# Designing a minibinder for a macro domain-containing protein

The target is a macro domain-containing protein.

Target sequence: MIDAIVNAANSSLLGGGGVDGAIHKAAGSRLVEECKTLGGCDTGEAKITGGYRLPAKYVIHTVGPRGEKPDLLKNCYTNSLKVMLANKLRSIAFPCISTGIYGYPNLPAAHVAAYAVRKHLEAHGDQVDRVIFCLFMPEDKEIYEQLLQSYFPLE

Starting binder sequence: MKRLTPERREELKRVYREAAARARRLARRGGLAAKILLLVLPIDGRYRGMTPAELFIEIIRVINEVDAEQ

In silico complex, binder last:
């Protein structure tokens, strides 16, 4: 079973549309009850909960910026990976964060994501088994296929 | 919540198996590339009635199912 999935949450952590809505619906109501104890989550922060009925052991909730705010988007990935490490989790799956309705352009967002993961793996790669990027749009497919060759070259 | 049809589940299993096999080959060489998986799930009429969010959950279910076959 995968250790963690990342939720593209809003700052309340109490559910919403998109990935957040689907995660809460699939997890069942115990997820939102745990989220209520967390006191929300600021943009760029990440907080962990149990996975409940989800096909993952844990959920890492992070709040992406609206618009192109590269430091805040970088923090989403970096803080999610830090939370993963602190909880001794070794596998994580990311959706795209802040792209789409939140307005982050896809190419710059992919650079931020790939760079943040590269830096984390350079420092802590022995503690990580898998980082999965889940993509749903054809534009992201083309972007990530090219960028991952640059950020994670074959050696 | 909506689920993939059996046909589409098998398609996604093939995609994931290919990605996982590539990662295993790269792991024999070492390096960071072996730790990265890219899963692309096209959002077109073949996934009619499912949102990207529902597909994300289904991807994770498929990953777990294929990994359990090991």
């Amino acid at each position: 079973m995968i250790d963690a999935i990342v939720n593209a949450a809003n700052s309340s952590l109490l559910g919403g549309g998109g990935v957040d809505g689907a995660i809460h619906k699939a997890a069942g109501s115990r997820l939102v009850e745990e989220c209520k104890t967390l006191g929300g989550c600021d943009t760029g922060e990440a907080k962990i909960t149990g996975g409940y009925r989800l096909p993952a052991k844990y959920v890492i909730h992070t709040v992406g910026p609206r618009g192109e705010k590269p430091d805040l988007l970088k923090n989403c990935y970096t803080n999610s990976l830090k939370v993963m490490l602190a909880n001794k989790l070794r596998s994580i799956a990311f959706p795209c964060i802040s792209t789409g309705i939140y307005g982050y352009p896809n190419l710059p967002a992919a650079h931020v994501a790939a760079y943040a993961v590269r830096k984390h793996l350079e420092a802590h790669g022995d503690q990580v088994d898998r980082v999965i990027f889940c993509l749903f749009m054809p534009e992201d497919k083309e972007i990530y296929e090219q960028l991952l060759q640059s950020y994670f070259p074959l050696e | 919540m909506k689920r993939l049809t059996p046909e589409r589940r098998e398609e996604l299993k093939r995609v994931y198996r290919e990605a996982a096999a590539r990662a295993r080959r790269l792991a024999r060489r070492g390096g960071l590339a072996a730790k990265i998986l890219l899963l692309v799930l096209p959002i077109d009429g073949r996934y009619r009635g499912m949102t990207p969010a529902e597909l994300f959950i289904e991807i994770i279910r498929v990953i777990n199912e294929v990994d359990a076959e090991q």

All structures and binding effects described here are predicted by computation; none has been measured in a laboratory.

## The binder's second helix and strand

Problem: Trial 1 makes I43F+I57W, in a binder loop and the second helix. How does it compare with the starting design, the incumbent?

Solution: It ranks worse. Binder W57 reaches beyond target I23 and P55 to I5, A22, A26 and L54. Binder F43 adds target M137 and P138 but loses the backbone hydrogen bond to F136. The larger rings may disturb the fit even as they cover more surface.

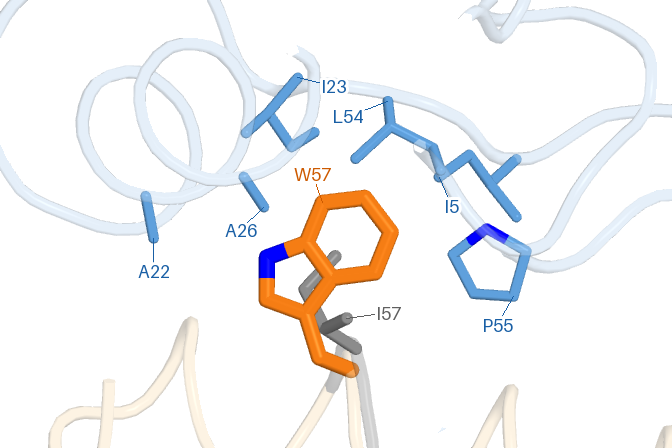
Binder I57W is shown near target A22, I23 and P55, with the old side chain gray, the new one orange and target residues blue. Throughout, dashed lines are the polar contacts of just the one model drawn; only those that persist from model to model count as bonds in the text.

Problem: Trial 2 spreads R29K+L39K+I59A over the binder's first helix, strand and second helix. What follows?

Solution: The set is predicted to be damaging. Binder K39 keeps the strand's backbone bonds but trades target I132 for C134, and A59 falls short of target F136. Binder K29 gives up only glancing contact. Lost hydrophobic packing is a plausible cause.

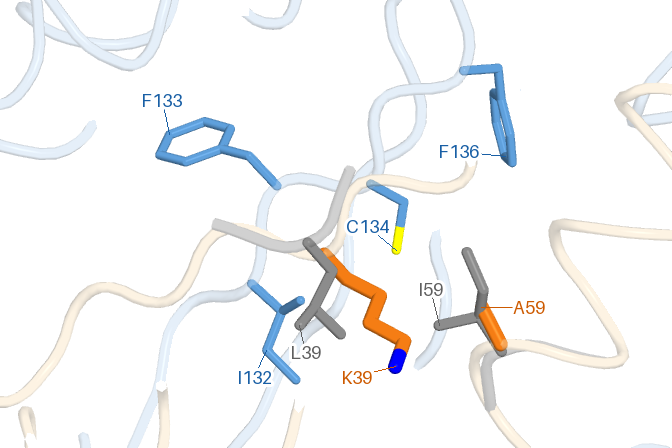
Binder L39K and I59A appear with target I132, F133, C134 and F136.

Problem: How does L37K+L41I, in the binder's strand and the following loop, fare in trial 3?

Solution: It ranks worse than the incumbent. Binder L37 lies against target R130 and I132, whereas lysine loses I132 and brings a positive charge near the arginine, probably an unfavorable pairing. Binder I41 gains packing with target F136, but I43 loses its backbone bond there.

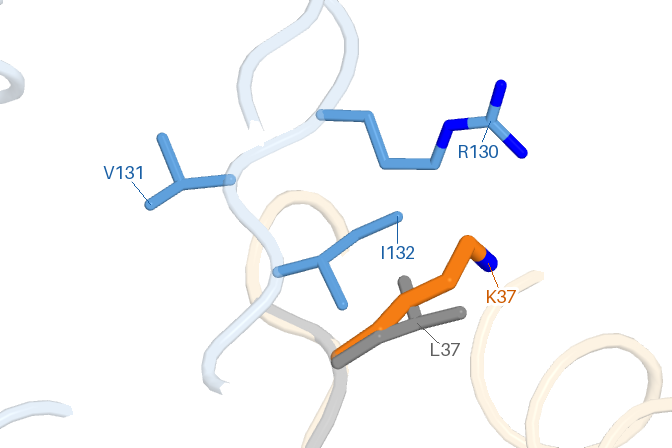
Binder L37K is drawn beside target R130, V131 and I132.

Problem: Trial 4 puts aromatic replacements at the binder's N terminus, strand and second helix: M1F+L37F+F56W. What is the effect?

Solution: Together they are predicted to be damaging. Binder F1 loses the methionine's contact with target K25 and A26, while F37 keeps the leucine's partners. Binder W56 stays in the hydrophobic pocket lined by target V19, A93, F94, P95, C134 and F136, exchanging I5 for I23. Tryptophan may be too bulky there, though its effect is not isolated.

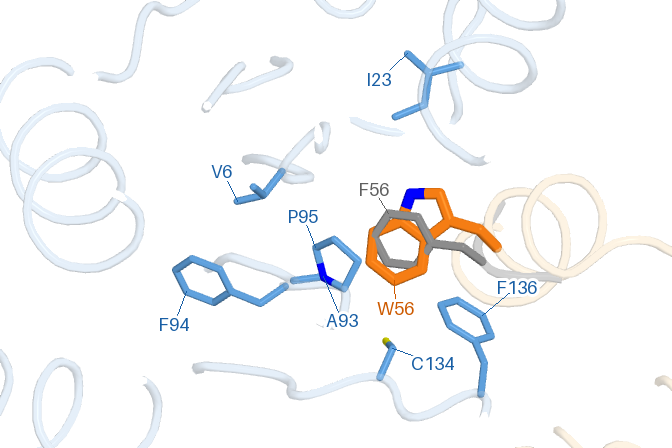
Binder F56W sits among target I23, A93, F94, P95, C134 and F136.

## The binder's loops and the interface margins

Problem: Where does trial 5 rank, with I43Y+I63Y in a binder loop and the second helix?

Solution: It ranks about the same, so the incumbent stays. Binder Y63 rests against target I2 and I132, where isoleucine made little contact. Binder Y43 moves to target P138, surrendering its packing and backbone bond with F136. Gain and loss may cancel.

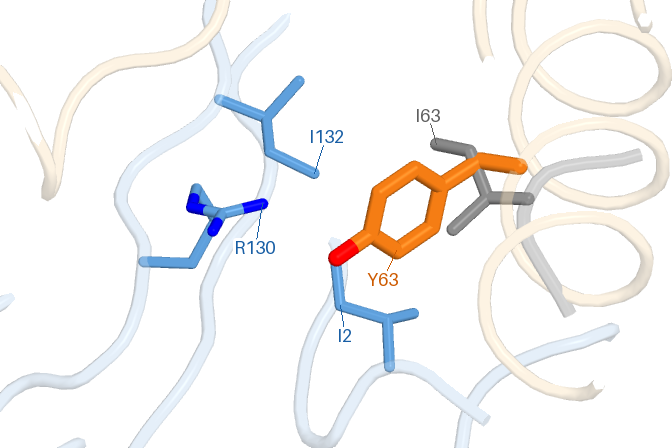
Binder I63Y is shown with target I2, R130 and I132.

Problem: Trial 6 alters the loops flanking the binder's strand, plus the second helix. What does K35R+I43L+I59T do?

Solution: It is predicted to be tolerated, but is not carried forward. Binder R35 preserves the lysine's hydrogen bonds to the backbone of target G125 and V128, and L43 engages target F136 as isoleucine does. The smaller binder T59 only grazes F136, but L41 now meets that ring, perhaps compensating.

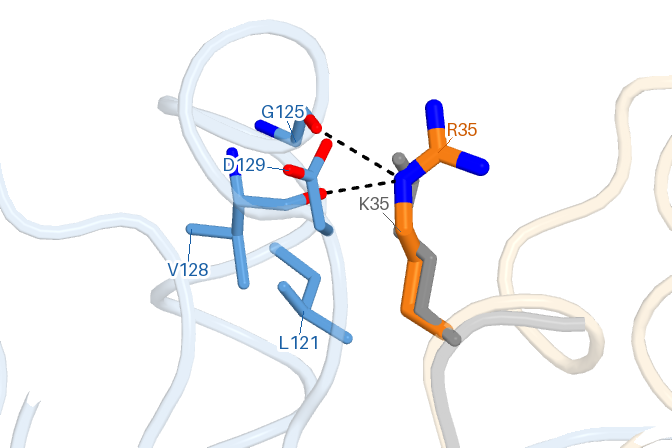
Binder K35R appears near target L121, G125, V128 and D129.

Problem: What comes of R22A+A33L, in the binder's first helix and the loop after it, in trial 7?

Solution: The ranking is essentially unchanged, and the incumbent remains. Binder R22 has little target contact to lose. Binder L33 adds target L148 to the alanine's contact with F152, but losses elsewhere, including the backbone bond from binder I43 to target F136, may offset that.

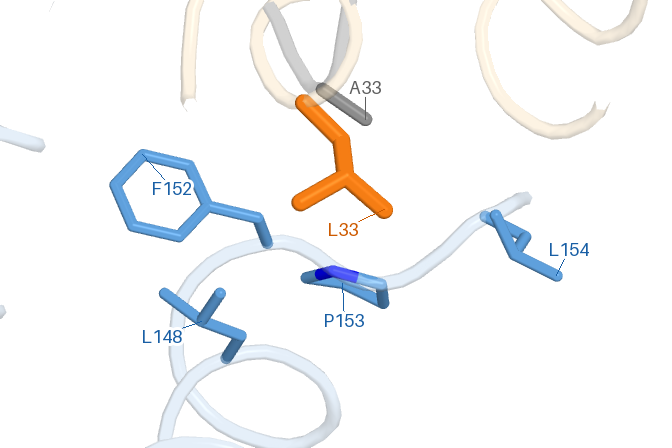
Binder A33L is drawn with target L148, F152, P153 and L154.

## The target's hydrophobic pocket and its surroundings

Problem: Trial 8 makes I57M+I60R on one face of the binder's second helix. How does it rank?

Solution: It ranks worse. Binder M57 trades target P55 for A22. Binder R60 loses target I2 and places a charged side chain against nonpolar I5 and P55, where shedding its water is likely costly. The binder's M1 also lets go of target K25 and A26.

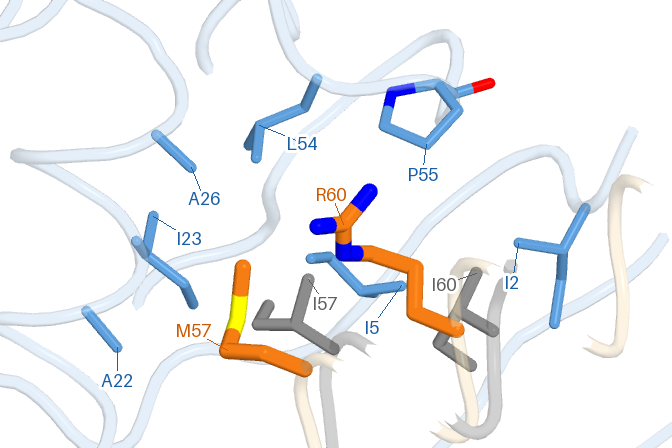
Binder I60R and I57M are shown by target I2, I5, A22, I23 and P55.

Problem: In trial 9, L37R+F56Y changes the binder's strand and second helix. What is the prediction?

Solution: The pair is predicted to be damaging. Binder Y56 gains hydrogen bonds to the backbone of target V6 and A93 while losing packing with I5 and A93. Binder R37 keeps the leucine's contacts but sets a positive charge beside target R130. Repulsion is a possible cause, although the two replacements cannot be separated here.

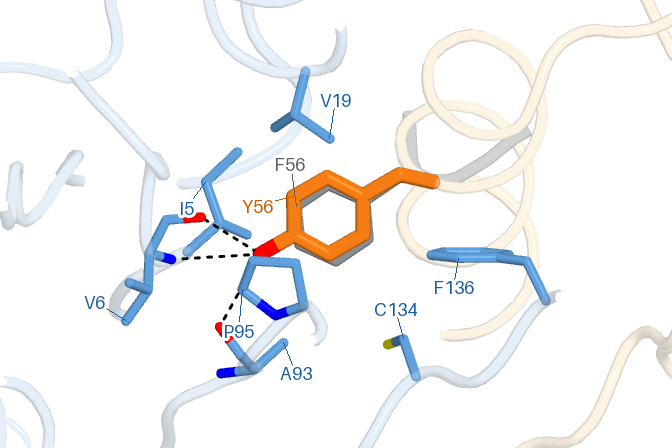
Binder F56Y lies among target I5, V6, V19, A93 and F136.

Problem: Trial 10 runs from the binder's strand through a loop to the second helix with L39K+I43M+I57V. How does it compare?

Solution: It ranks worse, leaving the starting design as incumbent. Binder K39 loses target I132, M43 loses its backbone bond and most of its contact with target F136, and the shorter V57 keeps target P55 but not I23. Each replacement thins the interface, so any could contribute.

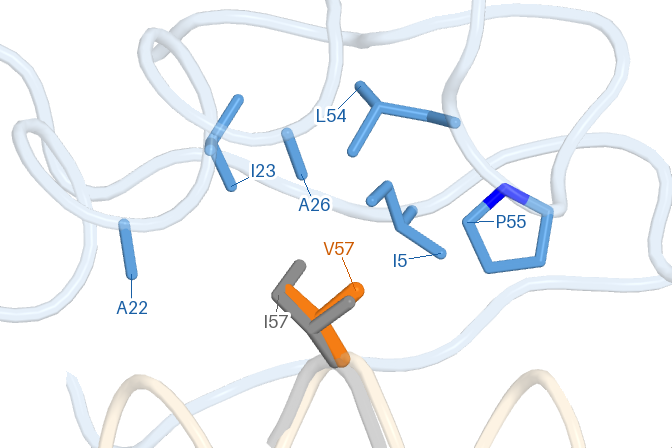
Binder I57V appears with target A22, I23, L54 and P55.

## The paired strands

Problem: Trial 11 introduces L37Y+P42D in the binder's strand and the loop beyond it. What happens?

Solution: The design ranks better and becomes the incumbent, carrying both replacements forward. Binder Y37 retains packing with target R130 and I132 and backbone bonds to V131 and F133. Binder D42, like the proline, only brushes the target. Elsewhere, binder L41 gains target F136 and I57 gains target A22, while I43 loses its backbone bond. Tyrosine's uncharged ring may suit the neighboring arginine, or removing proline may relax the loop; the contacts do not settle it.

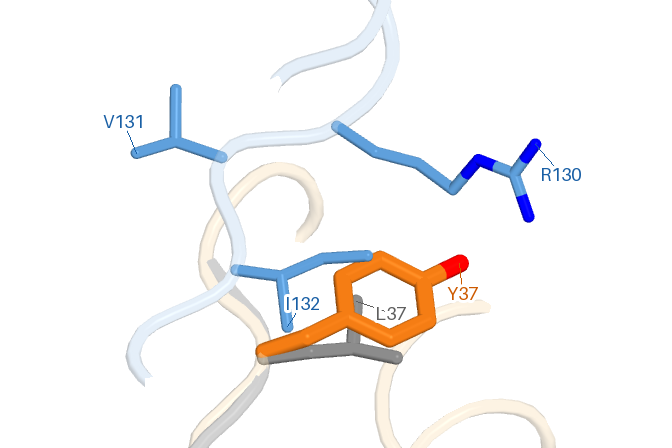
Binder L37Y is shown beside target R130, V131 and I132.

Problem: Trial 12 shortens two side chains, just before and within the binder's strand. How does K35N+L38V fare?

Solution: It is predicted to be damaging. Binder N35 keeps its backbone pairing with target V131 but loses the lysine's hydrogen bonds to G125 and V128. Binder V38 holds target L135 and L148 but no longer meets Y144 or E145. Reach seems to matter at one or both positions.

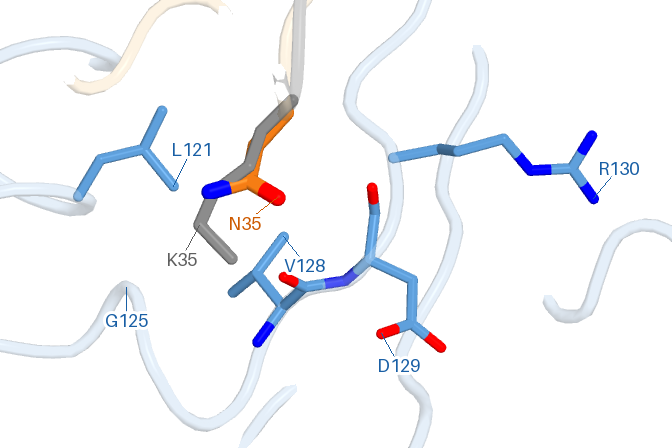
Binder K35N is drawn near target L121, G125, V128 and D129.

## The binder's connecting loops and second helix

Problem: What is the result of trial 13, G30N+L41P+A53G, in two binder loops and the second helix?

Solution: The set is predicted to be tolerated, and the incumbent is kept. Unlike glycine, binder N30 engages the target, touching F152 and hydrogen bonding to R118 and the backbone of P153. Nearby, however, binder L32 loses target R118 and E122. Binder P41, lacking an amide hydrogen, loses the backbone bond to target L135, and G53 gives up the alanine's packing with target G18 and V19.

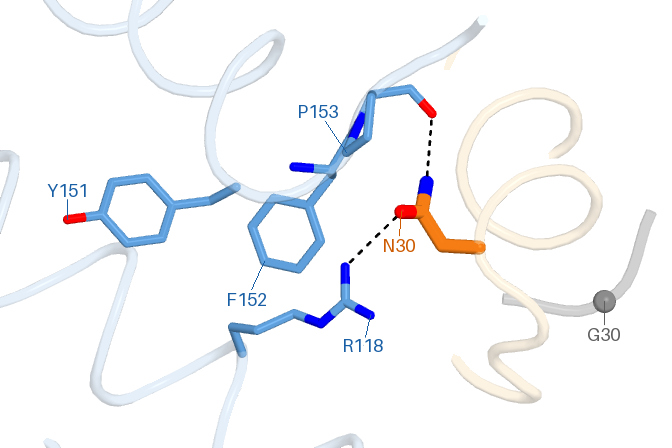
Binder G30N appears with target R118, F152 and P153, the old binder overlaid on the new pose.

Problem: Trial 14 pairs a binder loop replacement with one late in the second helix. Where does A33V+D67N rank?

Solution: It ranks worse than the incumbent. Binder V33 keeps target F152 and adds L154, but neutral N67 cannot maintain the aspartate's salt bridge to target R130. That loss is the likelier cause, since a larger residue at binder position 33 is tolerated in trial 7.

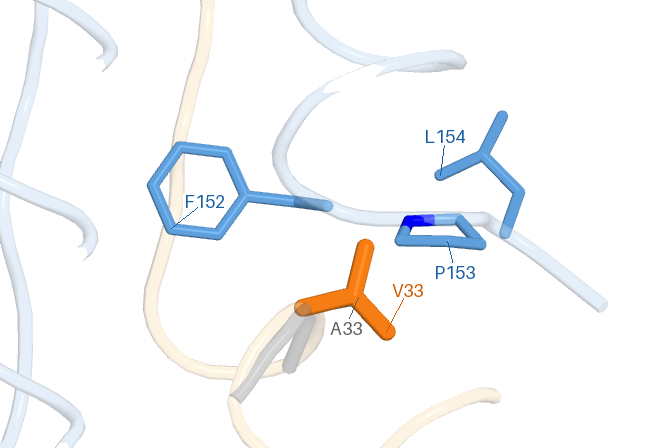
Binder A33V is shown with target F152, P153 and L154.

Problem: Trial 15 makes L41P+A53G while leaving binder G30 in place. How does it compare?

Solution: The pair is predicted to be advantageous and joins the incumbent. Binder P41 again loses the bond to target L135, and G53 only skims the target, so their own contacts do not explain the result. Binder M1, V40 and F56 gain target A22, L135 and I23 respectively, suggesting that the binder settles differently. Trial 13 differs only by G30N, which therefore appears to cancel the benefit despite its hydrogen bonds.

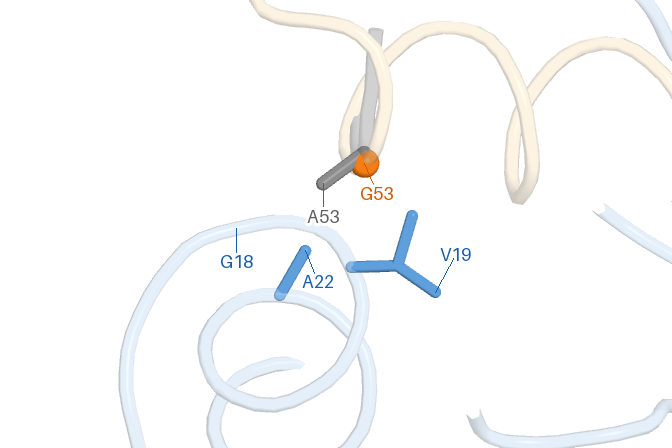
Binder A53G is drawn beside target G18, V19 and A22.

Problem: Trial 16 makes V40A+D44Q+F56Y, in the loop after the binder's strand and in the second helix. What is the outcome?

Solution: It ranks better and becomes the incumbent. Binder A40 keeps the valine's contacts with target L135 and K141. Binder Q44 lies against target M137 and P138, whereas aspartate scarcely reached P138. Binder Y56 retains most of the pocket packing and hydrogen bonds to the backbone of target V6 and A93, plausibly satisfying its hydroxyl. F56Y also occurs in a design that ranks worse, in trial 9, so the accompanying changes matter and it cannot take sole credit.

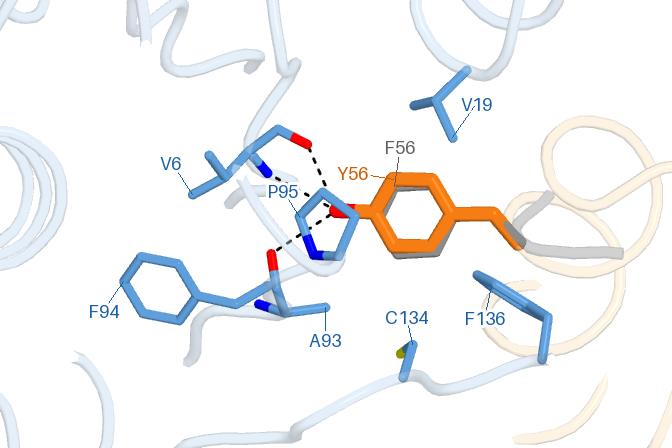
Binder F56Y sits among target V6, V19, A93, F94, P95 and F136.

## The whole interface

The best design carries L37Y+V40A+L41P+P42D+D44Q+A53G+F56Y. It ranks far better than the starting design, and its interface is predicted with confidence.

Final binder sequence: MKRLTPERREELKRVYREAAARARRLARRGGLAAKIYLLAPDIQGRYRGMTPGELYIEIIRVINEVDAEQ

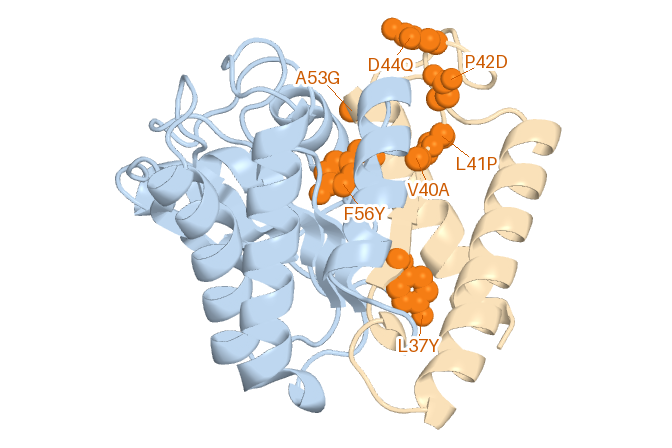
The final complex shows the target in pale blue and the binder in pale orange, with side chains that differ from the start as orange spheres.

## What this target wants from a binder

The predictions favor a binder whose residues 35 to 39 pair with the backbone of target V131, F133 and L135. Binder position 35 suits a long hydrogen bond donor, lysine or arginine, and positions 36, 38 and 39 supply hydrophobic packing. Tyrosine is the favored choice at binder position 37, beside target R130, which also forms a salt bridge with binder D67.

On the binder's second helix, the predictions favor phenylalanine or tyrosine at position 56 to fill the pocket, supported by isoleucines at 57 and 60 near target P55. Binder P41 and G53 are favored as a pair, and I43 covers target F136 in the best design.

The changes to avoid, each seen only in combinations that rank worse, are positive charge at binder positions 37, 39 and 60, tryptophan at 56 or 57, shorter side chains at 35, 38 or 57, and loss of the negative charge at 67. Added contacts alone do not reliably improve predicted binding.